# Substitutions in a minibinder for a hydrogenase maturation protease

A glutamate stands out on one helix of the target, a hydrogenase maturation protease from Bacteroidota, placing a negative charge beside a patch of hydrophobic side chains. The starting design, a three-helix minibinder of 66 residues, is modelled lying across both. All structures and binding outcomes here are computed, and none has been measured.

Target sequence: MKKPEDLLELMADTRKKILFAGIGNVLRCDDGAGVYIVNHLMESPHISKILVEVSLENYVSRINKAKPDLLVLVDCIDFGREPGYVGLLLPEDTFESTVNTHHLTLRRITEFFDMPVFILGIQPSCLKVGEEMTAEVVKSADKMVRMLNRAIQKSSSQNNMPFRTENKTTNTYAYDNS

Starting binder sequence: MTEEEASPNGVKMILAMNREQLERESRAVEAEVERMEREGPSSGAAAAFLRELRVLRKVSRRLLRQ

Here is the predicted structure of the unmutated complex.
């Protein structure tokens, strides 16, 4: 029972390398939400991303070799809540919270990763083949993207304080540049 | 204290499920095996995972026959 805000606290520590992996089938309505979210994330020296779609098992060696300090899997999860609900889970929680079509296989494959794994889940409304993401899930995904990107941009700015001279009329110059 | 080791083996999880849970997880296991056989595993970890899924499929199918 973790809150998405707990992830934001981890993202503020720029010494921790975090890899976001987008999971889901973009051809199945809201099942593309994880890929959608990760595709829209910014990167930074401590935040990386990868789109694994439906083939997470094929990326185990690559992810382990990248040696992130934390792996965040972004995927649709059935929380039994309203569409667009967002929750942060550990792999073991996926079995105990709600049994759905992905819980057992997701938990099993995460045992092959060499670092801590969080699951950032979003509640789908629709999983039908050939349909686009629903409006309510897109709205929630966009909100999540904005929140994550603000955190990424904030940590990047704190790492590198820009030196700059403001561009104003009547600039008295030059002493600003010493 | 000696307890059964918490197994990464999904067979123990499947054996603990009620029928509704088993039907849902069986569909997921069937779909994943079908996909991975169609695409072919591209790593040793993926091949090992497919082998484990095939065991889970076999157990699930036997349990659902009742």
């Amino acid at each position: 029972m973790k809150k998405p805000e707990d992830l934001l606290e981890l993202m503020a520590d720029t010494r921790k390398k975090i890899l976001f992996a987008g999971i889901g089938n973009v051809l199945r309505c809201d099942d593309g939400a994880g890929v959608y979210i990760v595709n829209h994330l910014m990167e930074s020296p401590h935040i990386s991303k990868i789109l694994v779609e439906v083939s997470l098992e094929n990326y185990v060696s690559r992810i382990n070799k990248a040696k992130p300090d934390l792996l965040v899997l972004v995927d649709c999860i059935d929380f039994g809540r309203e569409p667009g609900y967002v929750g942060l889970l550990l792999p073991e929680d996926t079995f105990e919270s709600t049994v759905n079509t992905h819980h057992l296989t997701l938990r099993r494959i995460t045992e092959f990763f060499d670092m801590p794994v969080f699951i950032l889940g979003i509640q789908p409304s629709c999983l039908k083949v050939g349909e686009e993401m629903t409006a309510e899930v897109v709205k929630s995904a966009d909100k999540m993207v904005r929140m994550l990107n603000r955190a990424i941009q904030k940590s990047s700015s704190q790492n590198n304080m820009p030196f700059r001279t403001e561009n104003k009329t009547t600039n008295t110059y030059a002493y600003d540049n010493s | 204290m000696t307890e059964e080791e918490a197994s990464p083996n999904g067979v123990k999880m499947i054996l603990a499920m009620n029928r509704e849970q088993l039907e849902r997880e069986s569909r997921a296991v069937e779909a994943e095996v079908e996909r991975m056989e169609r695409e072919g595993p591209s790593s040793g970890a993926a091949a090992a995972f497919l082998r484990e899924l095939r065991v889970l499929r076999k157990v699930s199918r036997r349990l659902l026959r009742q």

Each variant is built on the best design so far, called the working design, and compared with it. Substitutions are always in the binder.

## Glu32Arg and Phe49Leu

Glu32, on binder helix 2, touches target Thr105 and sits near the like charge of Glu57. Phe49, on helix 3, rests against target Glu57, Thr105, Arg108, Ile109 and Phe112. Would a variant with Glu32Arg and Phe49Leu beat the starting design at binding?

Most likely yes, by prediction, and it becomes the working design. Arg32 forms a salt bridge with target Glu57, while Leu49 loses touch with Arg108 and Phe112, and the binder shifts. Turning repulsion into attraction plausibly helps, though this variant alone cannot separate the substitutions.

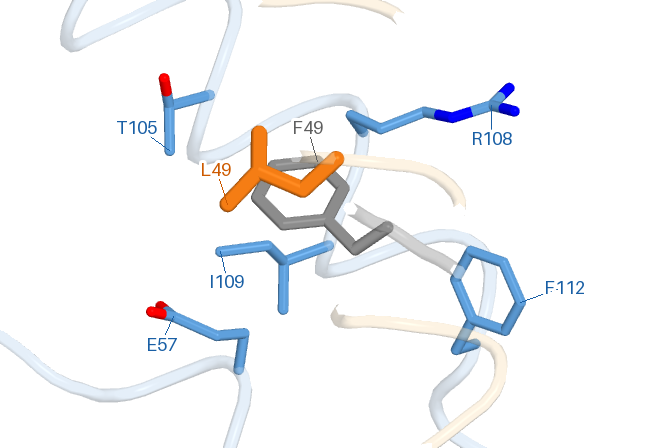
Phe49Leu, with the old side chain gray, the new one orange, and target Glu57, Thr105, Arg108, Ile109 and Phe112 blue. Throughout, dashed lines are the polar contacts of just the one model drawn; the text goes by what most predictions agree on, which may be fewer bonds.

## Leu49Phe

Leu49 touches target Glu57, Thr105 and Ile109. Does restoring the ring with Leu49Phe raise binding?

It does, by a large predicted margin, and the substitution is kept. Phe49 meets target Glu57, Arg108, Ile109 and Phe112, and the binder shifts so that its Ile14 regains target Leu104. The broad ring probably covers this patch better than leucine can. The working design now differs from the start only by Glu32Arg, which shows that the arginine is favorable in its own right.

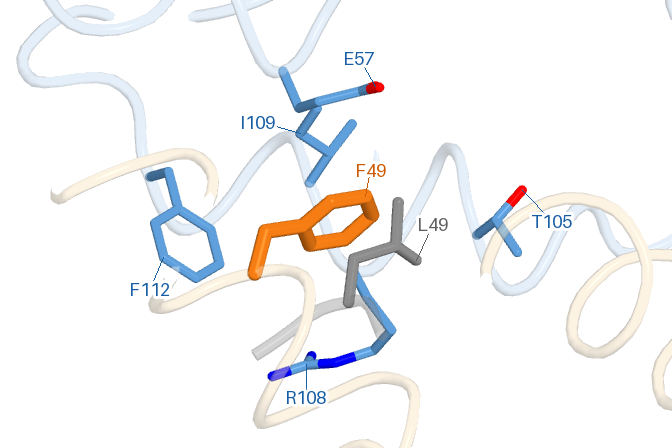
Leu49Phe among target Glu57, Arg108, Ile109 and Phe112.

## Glu52Tyr

Glu52, on helix 3, lies against target Arg108 and forms a salt bridge with it. Is Glu52Tyr bad news for binding?

Yes, predicted binding is far worse, and the binder can no longer be placed reliably. Neutral tyrosine cannot replace the charge pairing, which is the likely cost. Glu52 stays.

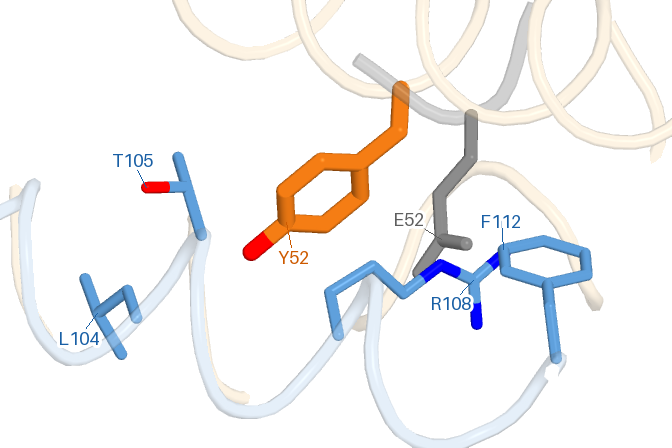
Glu52Tyr near target Leu104, Thr105, Arg108 and Phe112.

## Phe49Arg

Phe49 sits among target Glu57, Arg108, Ile109 and Phe112. Is the effect of Phe49Arg on affinity positive, negative or null?

Strongly negative in the prediction, with no dependable arrangement of the complex. Arginine could in principle pair with target Glu57, but its charged tip probably suits Ile109 and Phe112 poorly. The ring is retained.

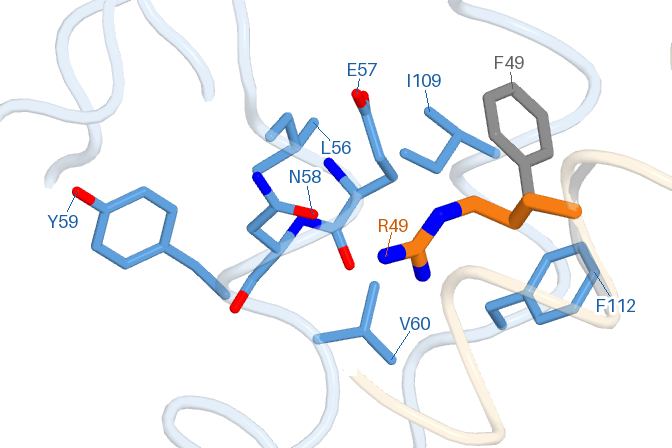
Phe49Arg, laid onto the earlier design's pose, near target Glu57, Val60, Ile109 and Phe112.

## Arg35Glu

Arg35, on helix 2, touches target Val54, hydrogen-bonds to its backbone and to Ser55, and forms a salt bridge with Glu57. If the Arg35Glu variant were built, would it outbind the working design?

Probably not; it is predicted to fall far short, with no clear placement, and is dropped. Glutamate cannot donate hydrogen bonds as arginine does, and it would presumably repel target Glu57.

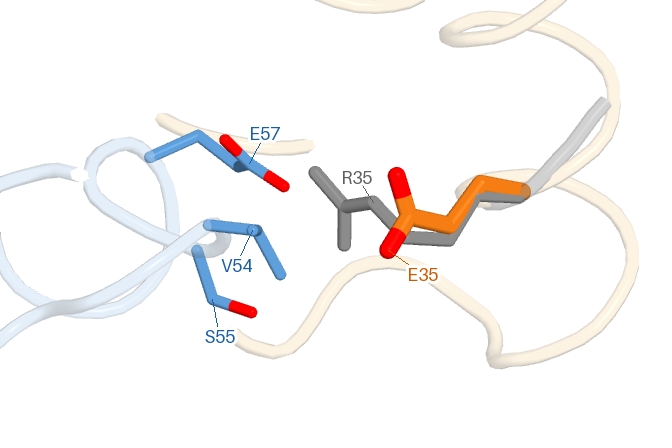
Arg35Glu, overlaid on the earlier pose, with target Val54, Ser55 and Glu57.

## Glu25Arg and Ala46Glu

Glu25, on helix 2, contacts target His103 and Leu104 and hydrogen-bonds to the Leu104 backbone. Ala46, on helix 3, touches target Glu57. Do Glu25Arg and Ala46Glu together raise binding?

They don't; they lower predicted binding sharply and leave the complex uncertain, so neither is kept. Arg25 may forfeit the backbone bond, and Glu46 may press a like charge against target Glu57. Either could account for the loss.

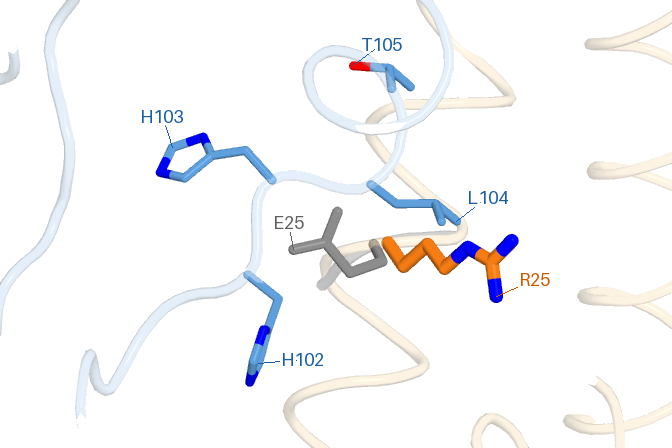
Glu25Arg, overlaid on the earlier pose, with target His102, His103, Leu104 and Thr105.

## Asn9Lys

Asn9, on helix 1, only grazes target Arg108. Is Asn9Lys bad news for binding?

No, it's good news: predicted binding improves, and Lys9 joins the working design. It forms a salt bridge with target Glu111. The longer, positive side chain apparently reaches a partner that asparagine leaves unused, while giving up little.

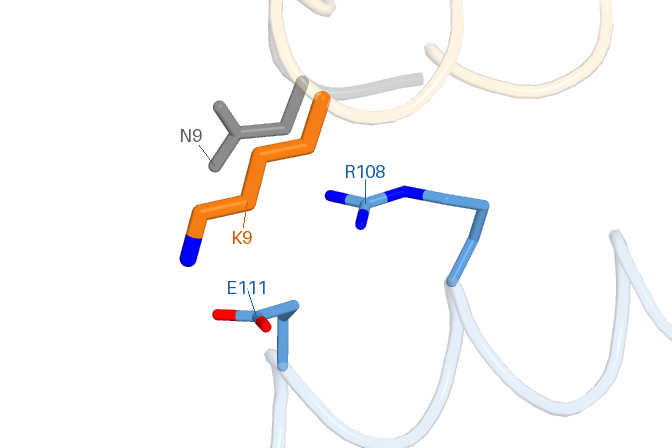
Asn9Lys beside target Arg108 and Glu111.

## Met13His and Met36His

Met13, on helix 1, leans on target Leu104 and Arg107, and Met36, on helix 2, on target Glu57. Is the combined effect of Met13His and Met36His on affinity positive, negative or null?

The computed effect is negative and large, and no trustworthy complex emerges. A rigid, polar ring may fit poorly where flexible methionine lies, but the blame cannot be assigned to either position. Both methionines remain.

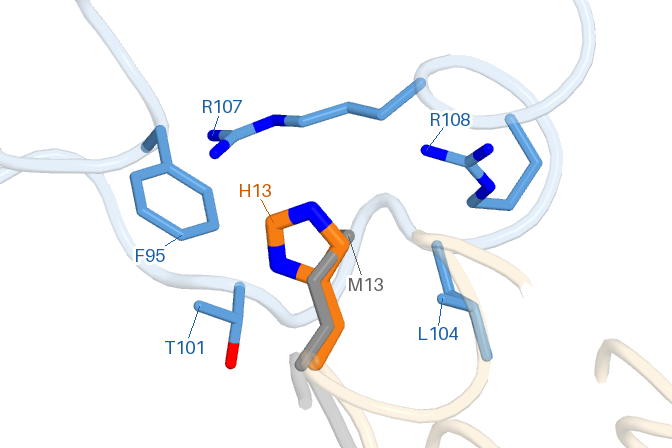
Met13His, overlaid on the earlier pose, near target Phe95, Leu104 and Arg107.

## Glu25Gly

In the current working design, Glu25 nestles against the target from Thr101 to Leu104, hydrogen-bonding to the backbone of His102, His103 and Leu104. Would a Glu25Gly variant bind better?

Probably not; it is expected to be far weaker and has no settled position, so Glu25 stays. Glycine removes the side chain that likely accepts those hydrogen bonds, and it may also loosen the helix.

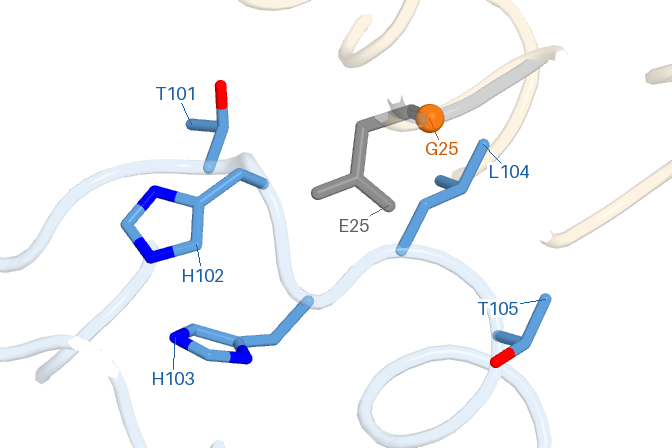
Glu25Gly, overlaid on the earlier pose, beside target Thr101 through Thr105.

## Met17Gln

Met17, in the loop after binder helix 1, touches target Thr101 and Leu104. Does Met17Gln raise binding?

It doesn't; modelled binding drops steeply, the placement becomes doubtful, and the variant is set aside. Glutamine is close to methionine in size, which suggests that nonpolar character is what matters beside target Leu104.

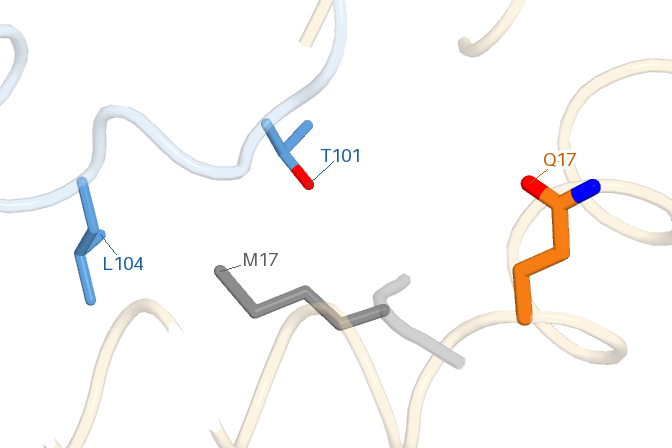
Met17Gln, overlaid on the earlier pose, with target Thr101 and Leu104.

## Ile14Tyr and Glu52Tyr

Ile14, on helix 1, rests on target Leu104, while Glu52 pairs with target Arg108. Are Ile14Tyr and Glu52Tyr together bad news for binding?

Yes, very bad news in the prediction, and neither is adopted. Tyr52 touches target Arg108 without a salt bridge, and Tyr14 only brushes target Thr101. The binder shifts, parting its Lys9 from target Glu111 and its Met17 from target Leu104. Since Glu52Tyr is harmful alone, the effect of Ile14Tyr remains unclear.

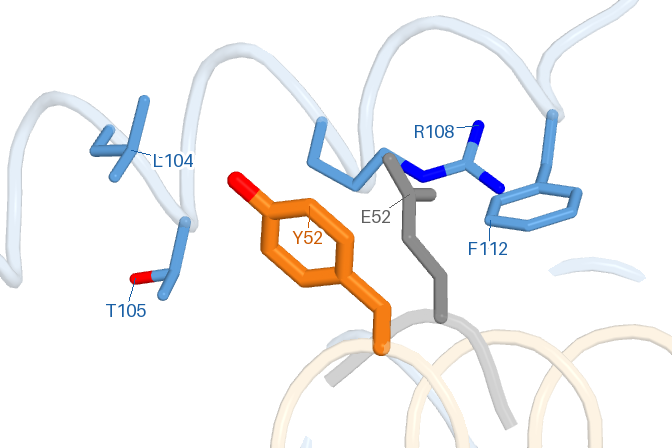
Glu52Tyr in the double variant, with target Leu104, Thr105, Arg108 and Phe112.

## Glu25Leu

Glu25 both lies against and hydrogen-bonds to the target's His102 to Leu104 stretch. Is the effect of Glu25Leu on affinity positive, negative or null?

Heavily negative, as computed, with no reliable fit, so the working design is unchanged. Leucine offers bulk and favors helices, but its side chain accepts no hydrogen bonds. Filling the space is apparently not enough.

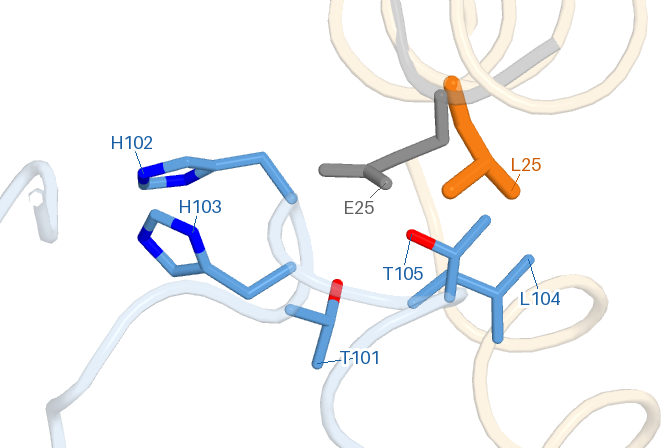
Glu25Leu, overlaid on the earlier pose, beside target Thr101 through Thr105.

## Arg35Lys and Phe49Asn

Arg35 engages target Val54, Ser55 and Glu57, and Phe49 covers the patch around target Ile109 and Phe112. Assuming a variant with Arg35Lys and Phe49Asn were built, would it beat the working design?

Probably not; its predicted binding is far worse, and it is discarded. The binder sits in a different arrangement, where Lys35 has no steady partner and Asn49 hydrogen-bonds to the backbone of target Gly130. Lysine keeps the charge but lacks arginine's branched hydrogen-bonding group, and asparagine lacks the hydrophobic ring. Either loss may undo the earlier fit.

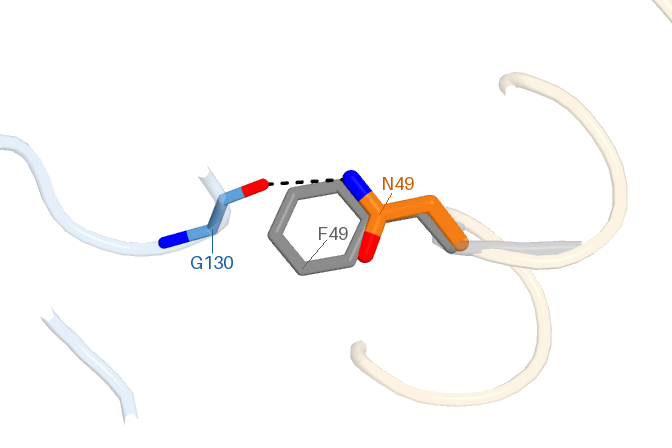
Phe49Asn near target Gly130, with the old binder laid onto the new pose.

## Gly10Arg

Gly10, on helix 1, makes only glancing contact with target Leu104 and Arg108. Does Gly10Arg raise binding?

It doesn't; predicted binding falls a long way, no convincing complex forms, and glycine stays. Its faint contacts do not explain so large a loss. There may be too little room for arginine, or its charge may repel target Arg108.

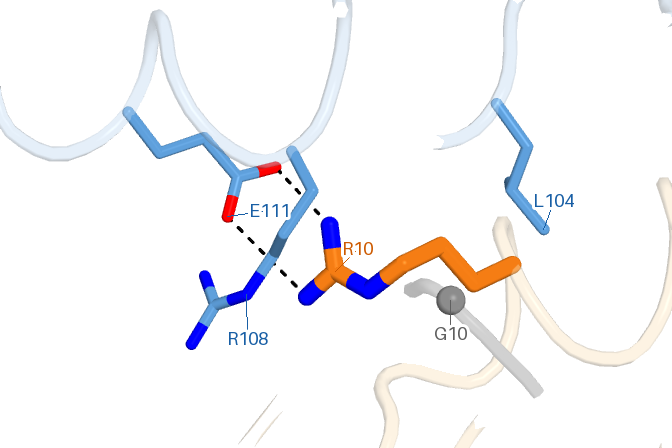
Gly10Arg near target Leu104, Arg108 and Glu111.

## Met36Arg

Met36 lies against target Glu57. Is Met36Arg bad news for binding?

Yes, it is predicted to be far worse, with the binder's position unresolved, and it is not carried forward. A nearby acid does not guarantee a useful salt bridge. This spot may need methionine's nonpolar packing, or another arginine may crowd binder Arg32 and Arg35.

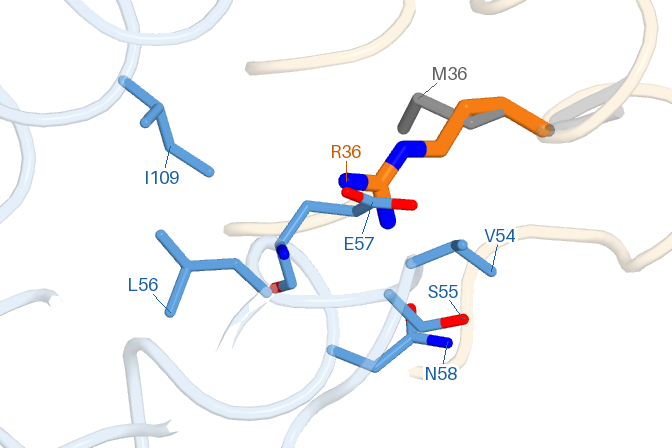
Met36Arg, overlaid on the earlier pose, near target Val54, Glu57 and Ile109.

## Arg32Ala and Phe49Leu

Arg32 forms a salt bridge with target Glu57, and Phe49 touches target Glu57, Arg108, Ile109 and Phe112. Is the effect of Arg32Ala with Phe49Leu positive, negative or null?

Negative: expected affinity is much lower, the complex is ill defined, and both are rejected. Leucine is already the poorer choice at position 49, and removing the salt bridge probably adds to the cost, though its share is not isolated.

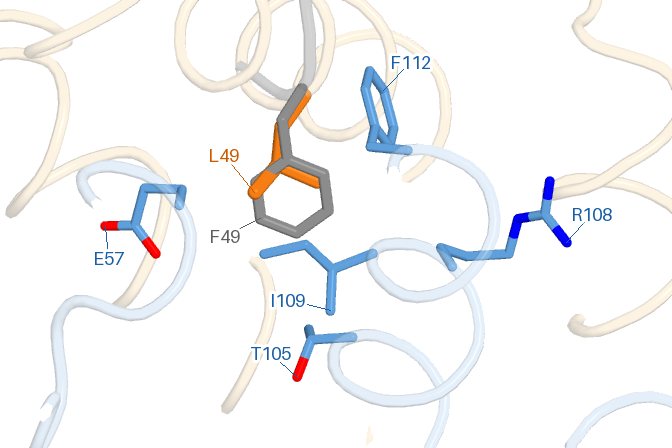
Phe49Leu, overlaid on the earlier pose, among target Glu57, Arg108, Ile109 and Phe112.

## Glu25Thr

Glu25 reaches the backbone of target His102, His103 and Leu104. Would a Glu25Thr variant outbind the working design?

Probably not; it falls far short in the prediction, lacks a secure placement, and is dropped. Threonine can hydrogen-bond, but it is uncharged and probably too short to span the gap.

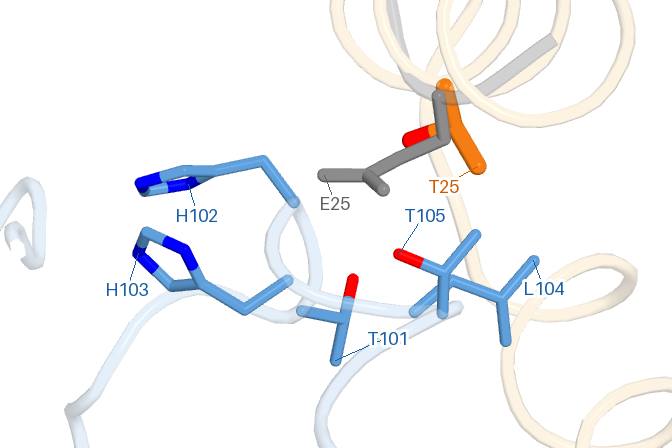
Glu25Thr, overlaid on the earlier pose, beside target Thr101 through Thr105.

## Glu25Gln and Glu39Met

Glu25 holds that same stretch of target backbone, while Glu39, farther along helix 2, just skims target Ser55 and Asn58. Do Glu25Gln and Glu39Met raise binding?

They don't; computed binding is far lower, with no firm arrangement, and neither is kept. Glutamine has nearly glutamate's shape, so the result hints that the charged carboxylate matters. A contribution from Glu39Met cannot be excluded.

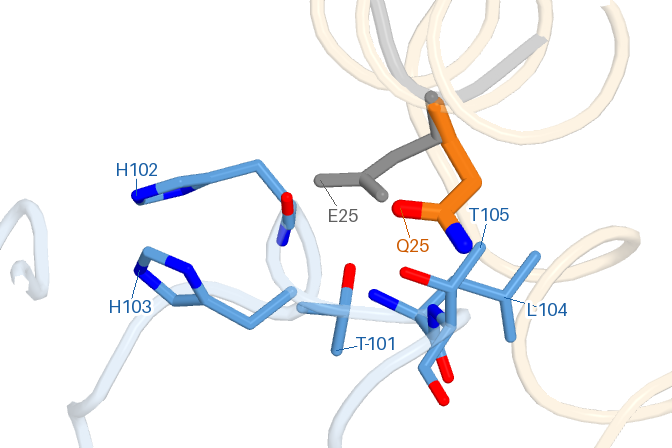
Glu25Gln, overlaid on the earlier pose, beside target Thr101 through Thr105.

## Which design comes out best?

The best design carries Glu32Arg and Asn9Lys, with the original Phe49 restored. It is predicted to bind far better than the start, and its interface is modelled with confidence.

Final binder sequence: MTEEEASPKGVKMILAMNREQLERESRAVEARVERMEREGPSSGAAAAFLRELRVLRKVSRRLLRQ

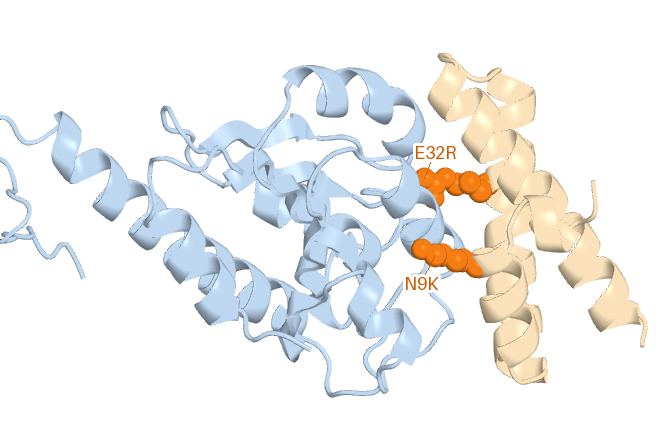
The final complex, with the target pale blue, the binder pale orange, and the Asn9Lys and Glu32Arg side chains as orange spheres.

## What does this target want from a binder?

The predictions favor opposite charges at particular positions: binder Arg32 and Arg35 for target Glu57, binder Glu52 for target Arg108, and binder Lys9 for target Glu111. They also favor glutamate at binder position 25, where it hydrogen-bonds to the target backbone from His102 to Leu104 and no replacement tried matches it.

Nonpolar packing completes the modelled interface. An aromatic ring at binder position 49 suits target Ile109 and Phe112, while binder Met13, Ile14 and Met17 gather around target Leu104. Of that cluster, only Met17 is tested alone.

The predictions argue against acids at binder positions 32 and 35, against losing the acids at 25 and 52, and against polar side chains at 17 and 49. They also disfavor arginine at 10 and 36, even though each lies next to a position where positive charge is welcome.